Biochemist: The target is a Bacillus type III toxin-antitoxin system toxin of the ToxN/AbiQ family: MKIYILKDKYINHLQKNEPNNKVMFNKPEKHPRPYVGVVLNMNEYNYFVPMSSAKEDRGRNLNSRVNTAIKDGDVILANLKFNNMIPVPKSQLSELDIKEILIKEPQYGRLLEKERQFIKKNVDNVHKKAHSVYTKVVDKKLPFFKNLCIDFKEMEKSHDSFVEREMHRKRQAILKMRQQER

The starting design is a 73-residue minibinder: DPEADAIFARLLRRASPRRRRLLRRFWPTMRDARAAARSSSGALRQFAREVAQLLIQLDVMTAANVREFFRPR

Co-folded model of the target and the binder:
């Protein structure tokens, strides 16, 4: 079980194409926003669920139908925000090195490790909930879920637009190099 | 390039609808990068490696697909 961070370039790209401010800010405080990868079996996109800190969510009523609290006993450490999950190409991911963070920032590293252990214990429920939220928005089109969640299909289109732009740029570089070597 | 065409056709048959669209969209790039991979120019071979890595990283092709398609002669 791995925790990821996303490149700013990709988050900025998605935010430009999302009018409801549901692509979460990539650096809410000191640290980049952590994400957890989920398997949606019926979907060709690699989806990632953002985490929000307990401090960031203070004073908010989070809905358990689209969120899961990450707990240590009675203490909420963070929330998994399934309503804000997004498709991400592999090129835009970096895996967090929790062992390195434990050395450099022990308090943050211990928090991440507790969160990782909770997710590992609950991995089946995390994947089931991601699938449930996705199908309720995309297939069942339930108004409650559609209103709370990001437009998954629009984010898939935005994902593909990003991928196409990256490949176009590389092809142009190849063609230019071949032309210059003539 | 009959070999490249045959590999591409097989990739399309095995691909999901989304991956099939991306494969068709990127076919000109894949073809140009395959030609660059077989060039005597080290610079062109490096660009081809970069395209191959992007195809993997963007989930257009698997690592195995890339190894087969960009294999030296």
């Amino acid at each position: 079980m791995k925790i990821y961070i996303l490149k700013d370039k990709y988050i900025n790209h998605l935010q430009k194409n999302e009018p409801n401010n549901k692509v979460m800010f990539n650096k809410p405080e000191k640290h980049p926003r952590p994400y957890v990868g989920v398997v949606l079996n019926m979907n060709e996109y690699n989806y990632f669920v953002p985490m929000s800190s307990a401090k960031e969510d203070r004073g908010r009523n989070l809905n358990s139908r689209v969120n899961t609290a990450i707990k240590d006993g009675d203490v909420i450490l963070a929330n998994l925000k399934f309503n804000n999950m997004i498709p991400v190409p592999k090129s835009q991911l970096s895996e967090l090195d929790i062992k390195e963070i434990l050395i450099k920032e022990p308090q943050y590293g211990r928090l991440l490790e507790k969160e990782r252990q909770f997710i590992k214990k609950n991995v089946d429920n995390v994947h089931k909930k991601a699938h449930s939220v996705y199908t309720k928005v995309v297939d069942k089109k339930l108004p409650f879920f559609k209103n709370l969640c990001i437009d998954f299909k629009e984010m898939e289109k935005s994902h593909d637009s990003f991928v196409e732009r990256e490949m176009h740029r590389k092809r142009q570089a190849i063609l230019k190099m071949r032309q210059q070597e003539r | 390039d009959p070999e490249a065409d045959a590999i591409f056709a097989r990739l399309l048959r095995r691909a999901s609808p989304r991956r099939r669209r991306l494969l068709r969209r990127f076919w000109p790039t894949m073809r140009d990068a395959r030609a660059a991979a077989r060039s005597s120019s080290g610079a062109l071979r490096q660009f081809a490696r970069e395209v191959a890595q992007l195809l993997i990283q963007l989930d257009v092709m698997t690592a195995a697909n890339v190894r087969e398609f960009f294999r030296p002669r």

How does it sit?

Structural biologist: The structures and binding outcomes here are all computed predictions, not measurements. The binder lays its second and third helices along a target helix. Binder F26, T29, L54, L55 and L58 gather around target M167, while binder A43, L44 and F47 meet target M177 farther along. Binder R18 and Q57 reach target loops at E44 and K90, respectively.

Biochemist: Take the starting design as the parent. Is predicted binding worse or better with R25W and P28E?

Structural biologist: In the second helix, R25 rests against target E164, and P28 grazes target R171. Predicted binding is worse, so the parent stays. The mutant has no reliable pose, leaving the cause and each change's share unclear.

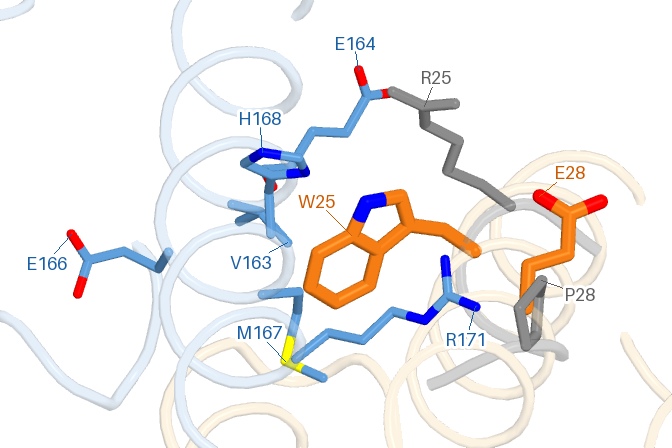
R25W and P28E are overlaid on the parent's pose near target E164 and R171, with old side chains gray, new ones orange and target residues blue. Only one of the repeated predictions is pictured each time, with dashes for its possible hydrogen bonds; the text goes by what most predictions agree on, which may be fewer bonds.

Biochemist: Characterise the effect of A35R with Q57D.

Structural biologist: A35, in the second helix, has no lasting contact; Q57, in the third, lies against target K90 and S91, with backbone hydrogen bonds to both. The effect is favourable: predicted binding improves, and this mutant becomes the parent. R35 meets target R178 despite their like charges. D57 fits against target P89 and V163 and hydrogen-bonds to the target's K90 backbone. The shorter side chain may suit that junction of loop and helix, but this pair cannot apportion credit.

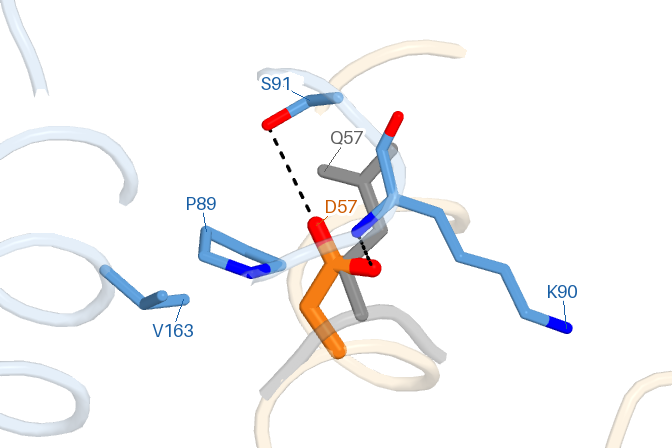
Q57D is shown by target P89, K90, S91 and V163, with the old binder overlaid on the new pose.

Biochemist: If we make F47L, do we lose affinity?

Structural biologist: F47, in the third helix, covers target A173, I174 and M177. No, we are predicted to gain it, and F47L is carried forward. L47 keeps target A173 and I174 but lets go of M177. Leucine may fit this hydrophobic patch more comfortably than a rigid ring, though the contacts alone don't explain the gain.

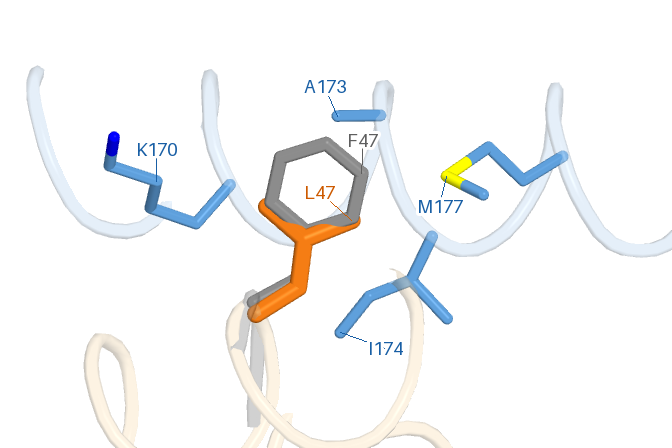
F47L is shown beside target K170, A173, I174 and M177.

Biochemist: Would the V51R mutant outcompete the parent?

Structural biologist: V51, in the third helix, only brushes target M167, K170 and I174. No, it is predicted to lose by a wide margin. No dependable pose emerges, but a long, positive side chain probably fits poorly between hydrophobic residues and a lysine.

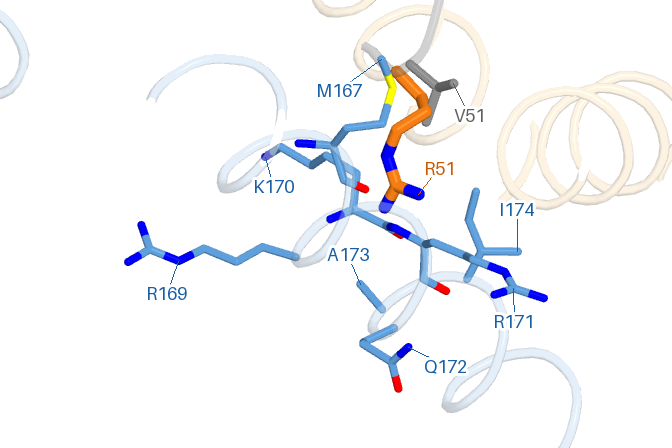
V51R is overlaid on the parent's pose near target M167, K170, R171 and I174.

Biochemist: Is binding worse or better with A48Y and E50W?

Structural biologist: Both are in the third helix, where A48 skims target I174 and E50 forms a salt bridge with target K170. Modelled binding is worse. Y48 finds no steady partner, and W50 leans on the lysine without pairing with its charge. Losing that bridge is a plausible cost, although the tyrosine could contribute.

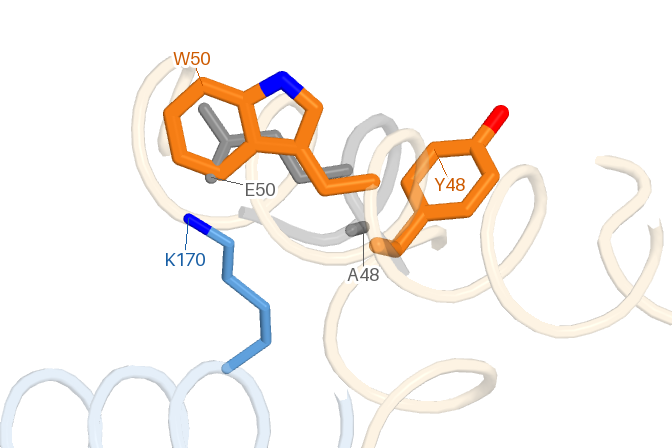
E50W and A48Y are shown with target K170.

Biochemist: What is the effect of L44D with D59G?

Structural biologist: L44, in the third helix, contacts target I174, M177 and R178; D59, in the following loop, sits against the similarly charged target E44. The effect is neutral: predicted binding is essentially unaltered, and the parent stays. D44 retains target M177 and approaches the negative E181, while G59 has no stable contact. Both original side chains seem dispensable, unless the changes offset each other.

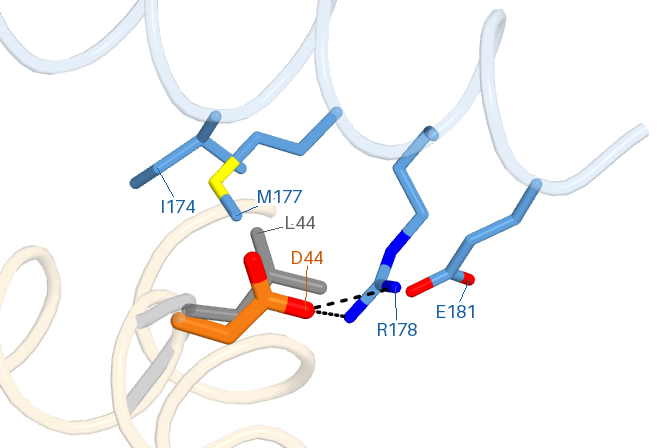
L44D is shown among target I174, M177, R178 and E181.

Biochemist: If we make D57Q, do we lose affinity?

Structural biologist: In this parent, D57 nestles against target P89 and V163 and hydrogen-bonds to target S91 and the K90 backbone. Yes, predicted affinity falls. Q57 touches target P89 and K90 but lacks those bonds and the V163 contact. Since binder R35 remains, this reversal supports a benefit from aspartate itself.

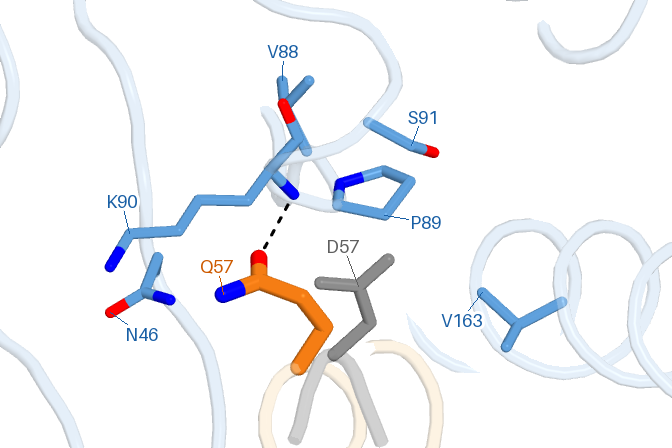
D57Q is shown with target P89, K90, S91 and V163.

Biochemist: Would D57R outcompete the parent?

Structural biologist: It replaces the same aspartate between the target's loop and V163. No, it would be expected to lose. R57 still hydrogen-bonds to the backbone of target K90 and touches S91, but leaves target P89 and V163. Bonding to the loop thus seems insufficient; a compact fit, and perhaps negative charge near the lysine, may matter too.

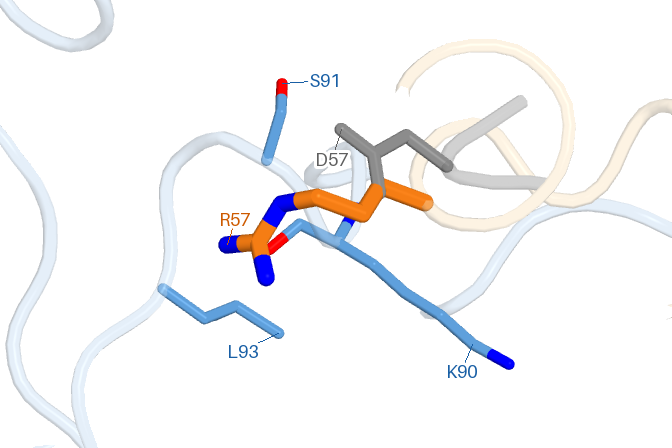
D57R is shown by target K90, S91 and L93, with the old binder overlaid on the new pose.

Biochemist: Is binding worse or better with L58R?

Structural biologist: L58 ends the third helix, lying against target D160 and V163. Predicted binding is far better, and this becomes the parent. R58 forms salt bridges with target D160 and E164, so the likely gain comes from offering an acidic patch a positive partner. Elsewhere, binder D32, L47 and Q53 pick up target L175, K170 and K90, respectively, while binder R18 gives up target Y45 and D160.

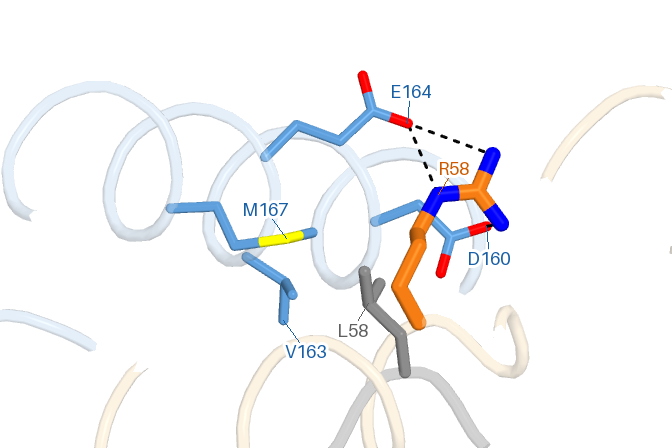
L58R is shown beside target D160, V163, E164 and M167.

Biochemist: Characterise the effect of R25N with L54R.

Structural biologist: R25 now pairs with target E164, and L54 sits among target V163, E166, M167 and K170. The effect is very unfavourable: computed binding suffers greatly. N25 scarcely reaches the glutamate, while R54 keeps target M167 but brings positive charge near K170. Lost packing, repulsion and the missing salt bridge could all contribute.

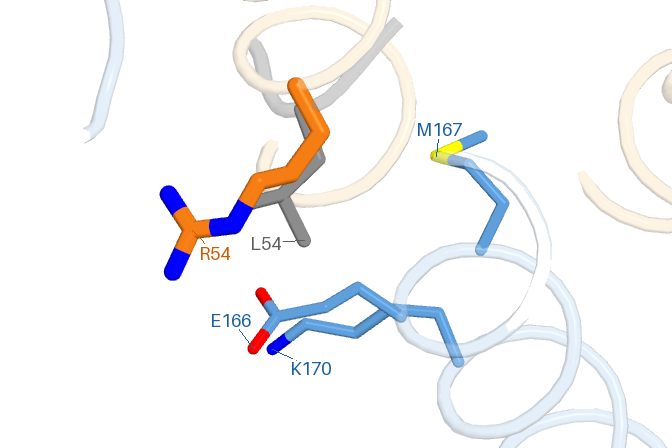
L54R is shown by target E166, M167 and K170, with the old binder overlaid on the new pose.

Biochemist: If we make D57Y and R58A, do we lose affinity?

Structural biologist: D57 engages target P89, K90 and V163, and R58 bridges target D160 and E164. Yes, predicted affinity falls steeply. Y57 lies along target K90 and S91 with a backbone hydrogen bond, and A58 reaches only target V163. Giving up both the compact fit and the charge pairing probably explains it, in unknown proportions.

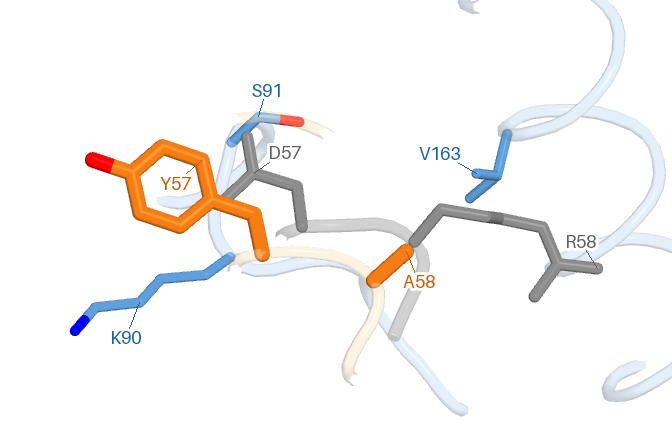
D57Y and R58A are shown by target K90, S91 and V163, with the old binder overlaid on the new pose.

Biochemist: Would a mutant with L47F and L54S outcompete the parent?

Structural biologist: L47 touches target K170, A173 and I174, while L54 occupies the patch around target M167. No, it is predicted to lose heavily, and its placement is uncertain. Phenylalanine is already the less favoured choice at binder position 47, and a small, polar serine presumably cannot replace leucine's packing.

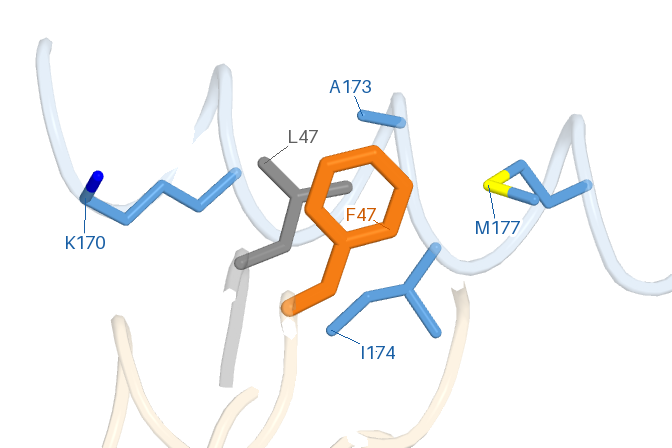
L47F is shown with target K170, A173, I174 and M177.

Biochemist: Is binding worse or better with L44M?

Structural biologist: L44 rests on target I174, M177 and R178. Neither; predicted binding is about unchanged, so leucine stays. M44 reaches the same residues, suggesting that one flexible hydrophobic chain serves as well as another.

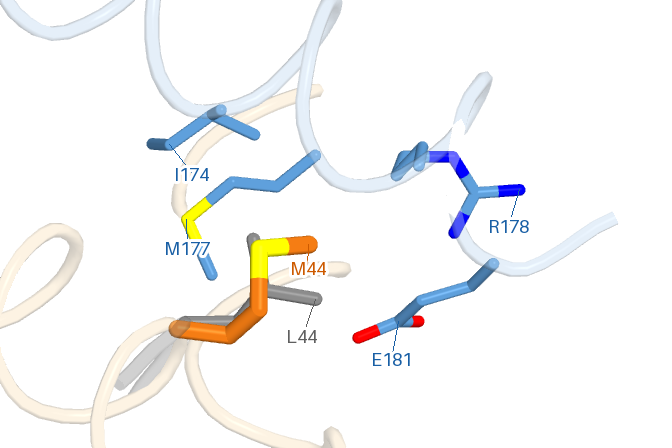
L44M is shown among target I174, M177, R178 and E181.

Biochemist: How would you characterise A48T?

Structural biologist: A48 makes only glancing contact with target I174. It is neutral: modelled binding hardly moves. T48 is just as peripheral, so its extra bulk and hydroxyl apparently add nothing.

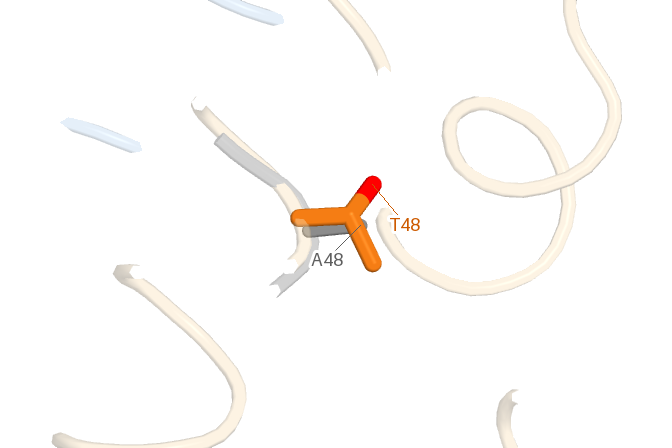
A48T is shown with no target residue close enough to draw.

Biochemist: If we make L44E, do we lose affinity?

Structural biologist: This is again the leucine against target I174, M177 and R178. No, predicted affinity is roughly kept. Binder E44 holds on to target M177 and sits near the like charge of target E181. Along with the aspartate and methionine mutants, this suggests a tolerant position, however well packed the leucine looks.

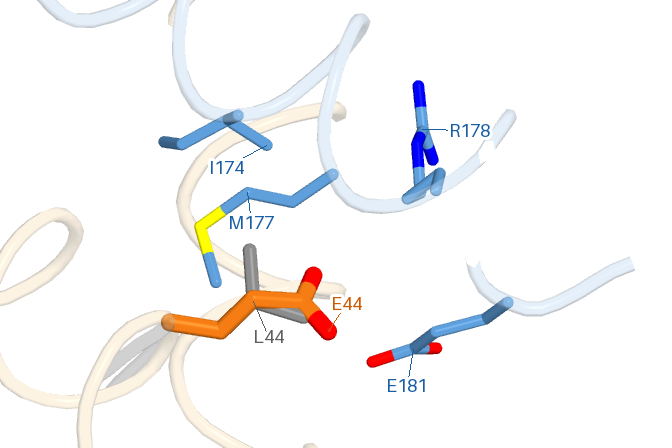
L44E is shown beside target I174, M177, R178 and E181.

Biochemist: Would V51I with D59G outcompete the parent?

Structural biologist: V51 now contacts target K170, and D59 adjoins target E44. Plausibly not; the predictions look evenly matched, and the parent stays. I51 touches target K170 and R171, while G59 loses contact. Isoleucine is probably tolerated where arginine isn't because it is uncharged and only a little larger than valine.

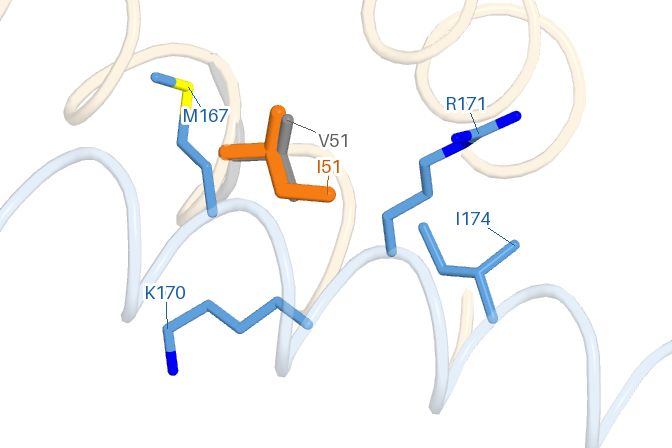
V51I is shown with target M167, K170, R171 and I174.

Biochemist: Is binding worse or better with D59K?

Structural biologist: D59 puts its negative charge beside target E44. Neither; computed binding is much the same. K59 lies against target E44 and Y45 without forming a salt bridge, which may be why reversing the charge buys nothing.

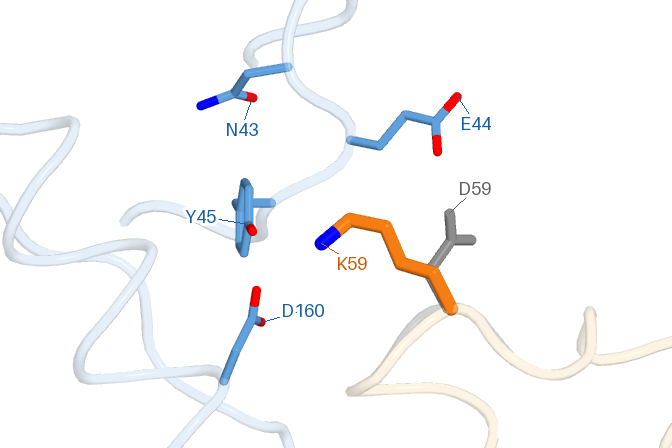
D59K is shown near target N43, E44, Y45 and D160.

Biochemist: Characterise the effect of P28K with A43G.

Structural biologist: P28 brushes target R171, and A43, early in the third helix, meets target M177. The effect is neutral: predicted binding is about the same. K28 and G43 only graze those respective partners, suggesting that neither position bears much load.

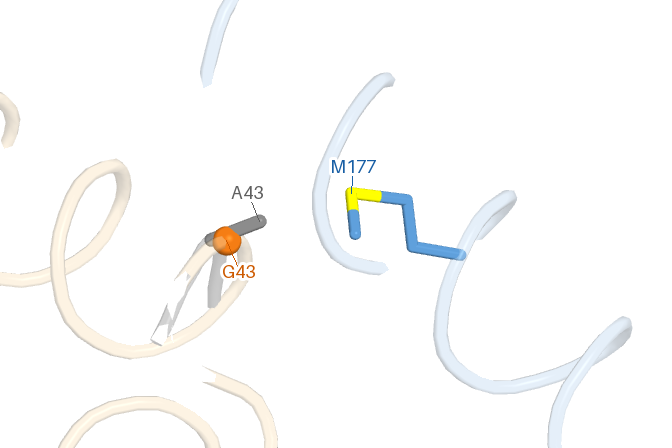
A43G is shown beside target M177.

Biochemist: Which design comes out best overall?

Structural biologist: The parent carrying A35R, F47L, Q57D and L58R. It is predicted to bind far better than the start, with a confidently modelled interface.

Its sequence is: DPEADAIFARLLRRASPRRRRLLRRFWPTMRDARRAARSSSGALRQLAREVAQLLIDRDVMTAANVREFFRPR

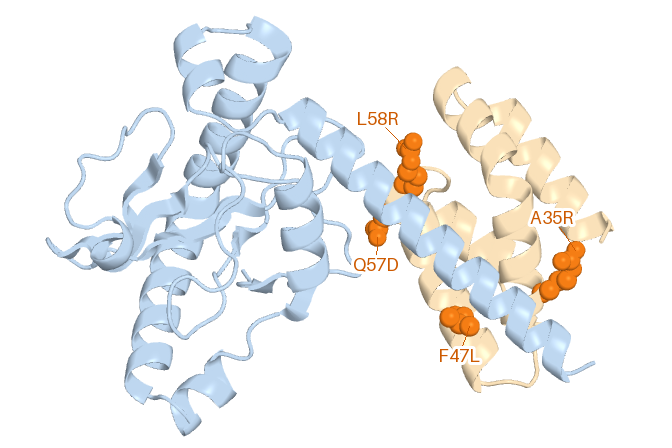
The whole final complex is shown with the target pale blue, the binder pale orange and the side chains that differ from the start as orange spheres.

Biochemist: So what does this target want from a binder?

Structural biologist: The predictions favour a hydrophobic face along the target helix from V163 to I174, bordered by complementary charges. The clearest preferences lie on the binder's third helix: arginine at 58 for target D160 and E164, a compact aspartate at 57 between the target's P89 loop and V163, and leucine over phenylalanine at 47. Binder position 51 suits a modest hydrophobic residue, valine or isoleucine.

They also favour keeping binder L54 against target M167, binder E50 paired with target K170, and binder R25 paired with target E164, though that evidence comes from double changes. Binder positions 44 and 59 tolerate varied side chains without predicted gain. What to avoid in the binder is arginine at 51, longer side chains at 57 and, probably, polar or positive replacements at 54 and any loss of the salt bridges at 58.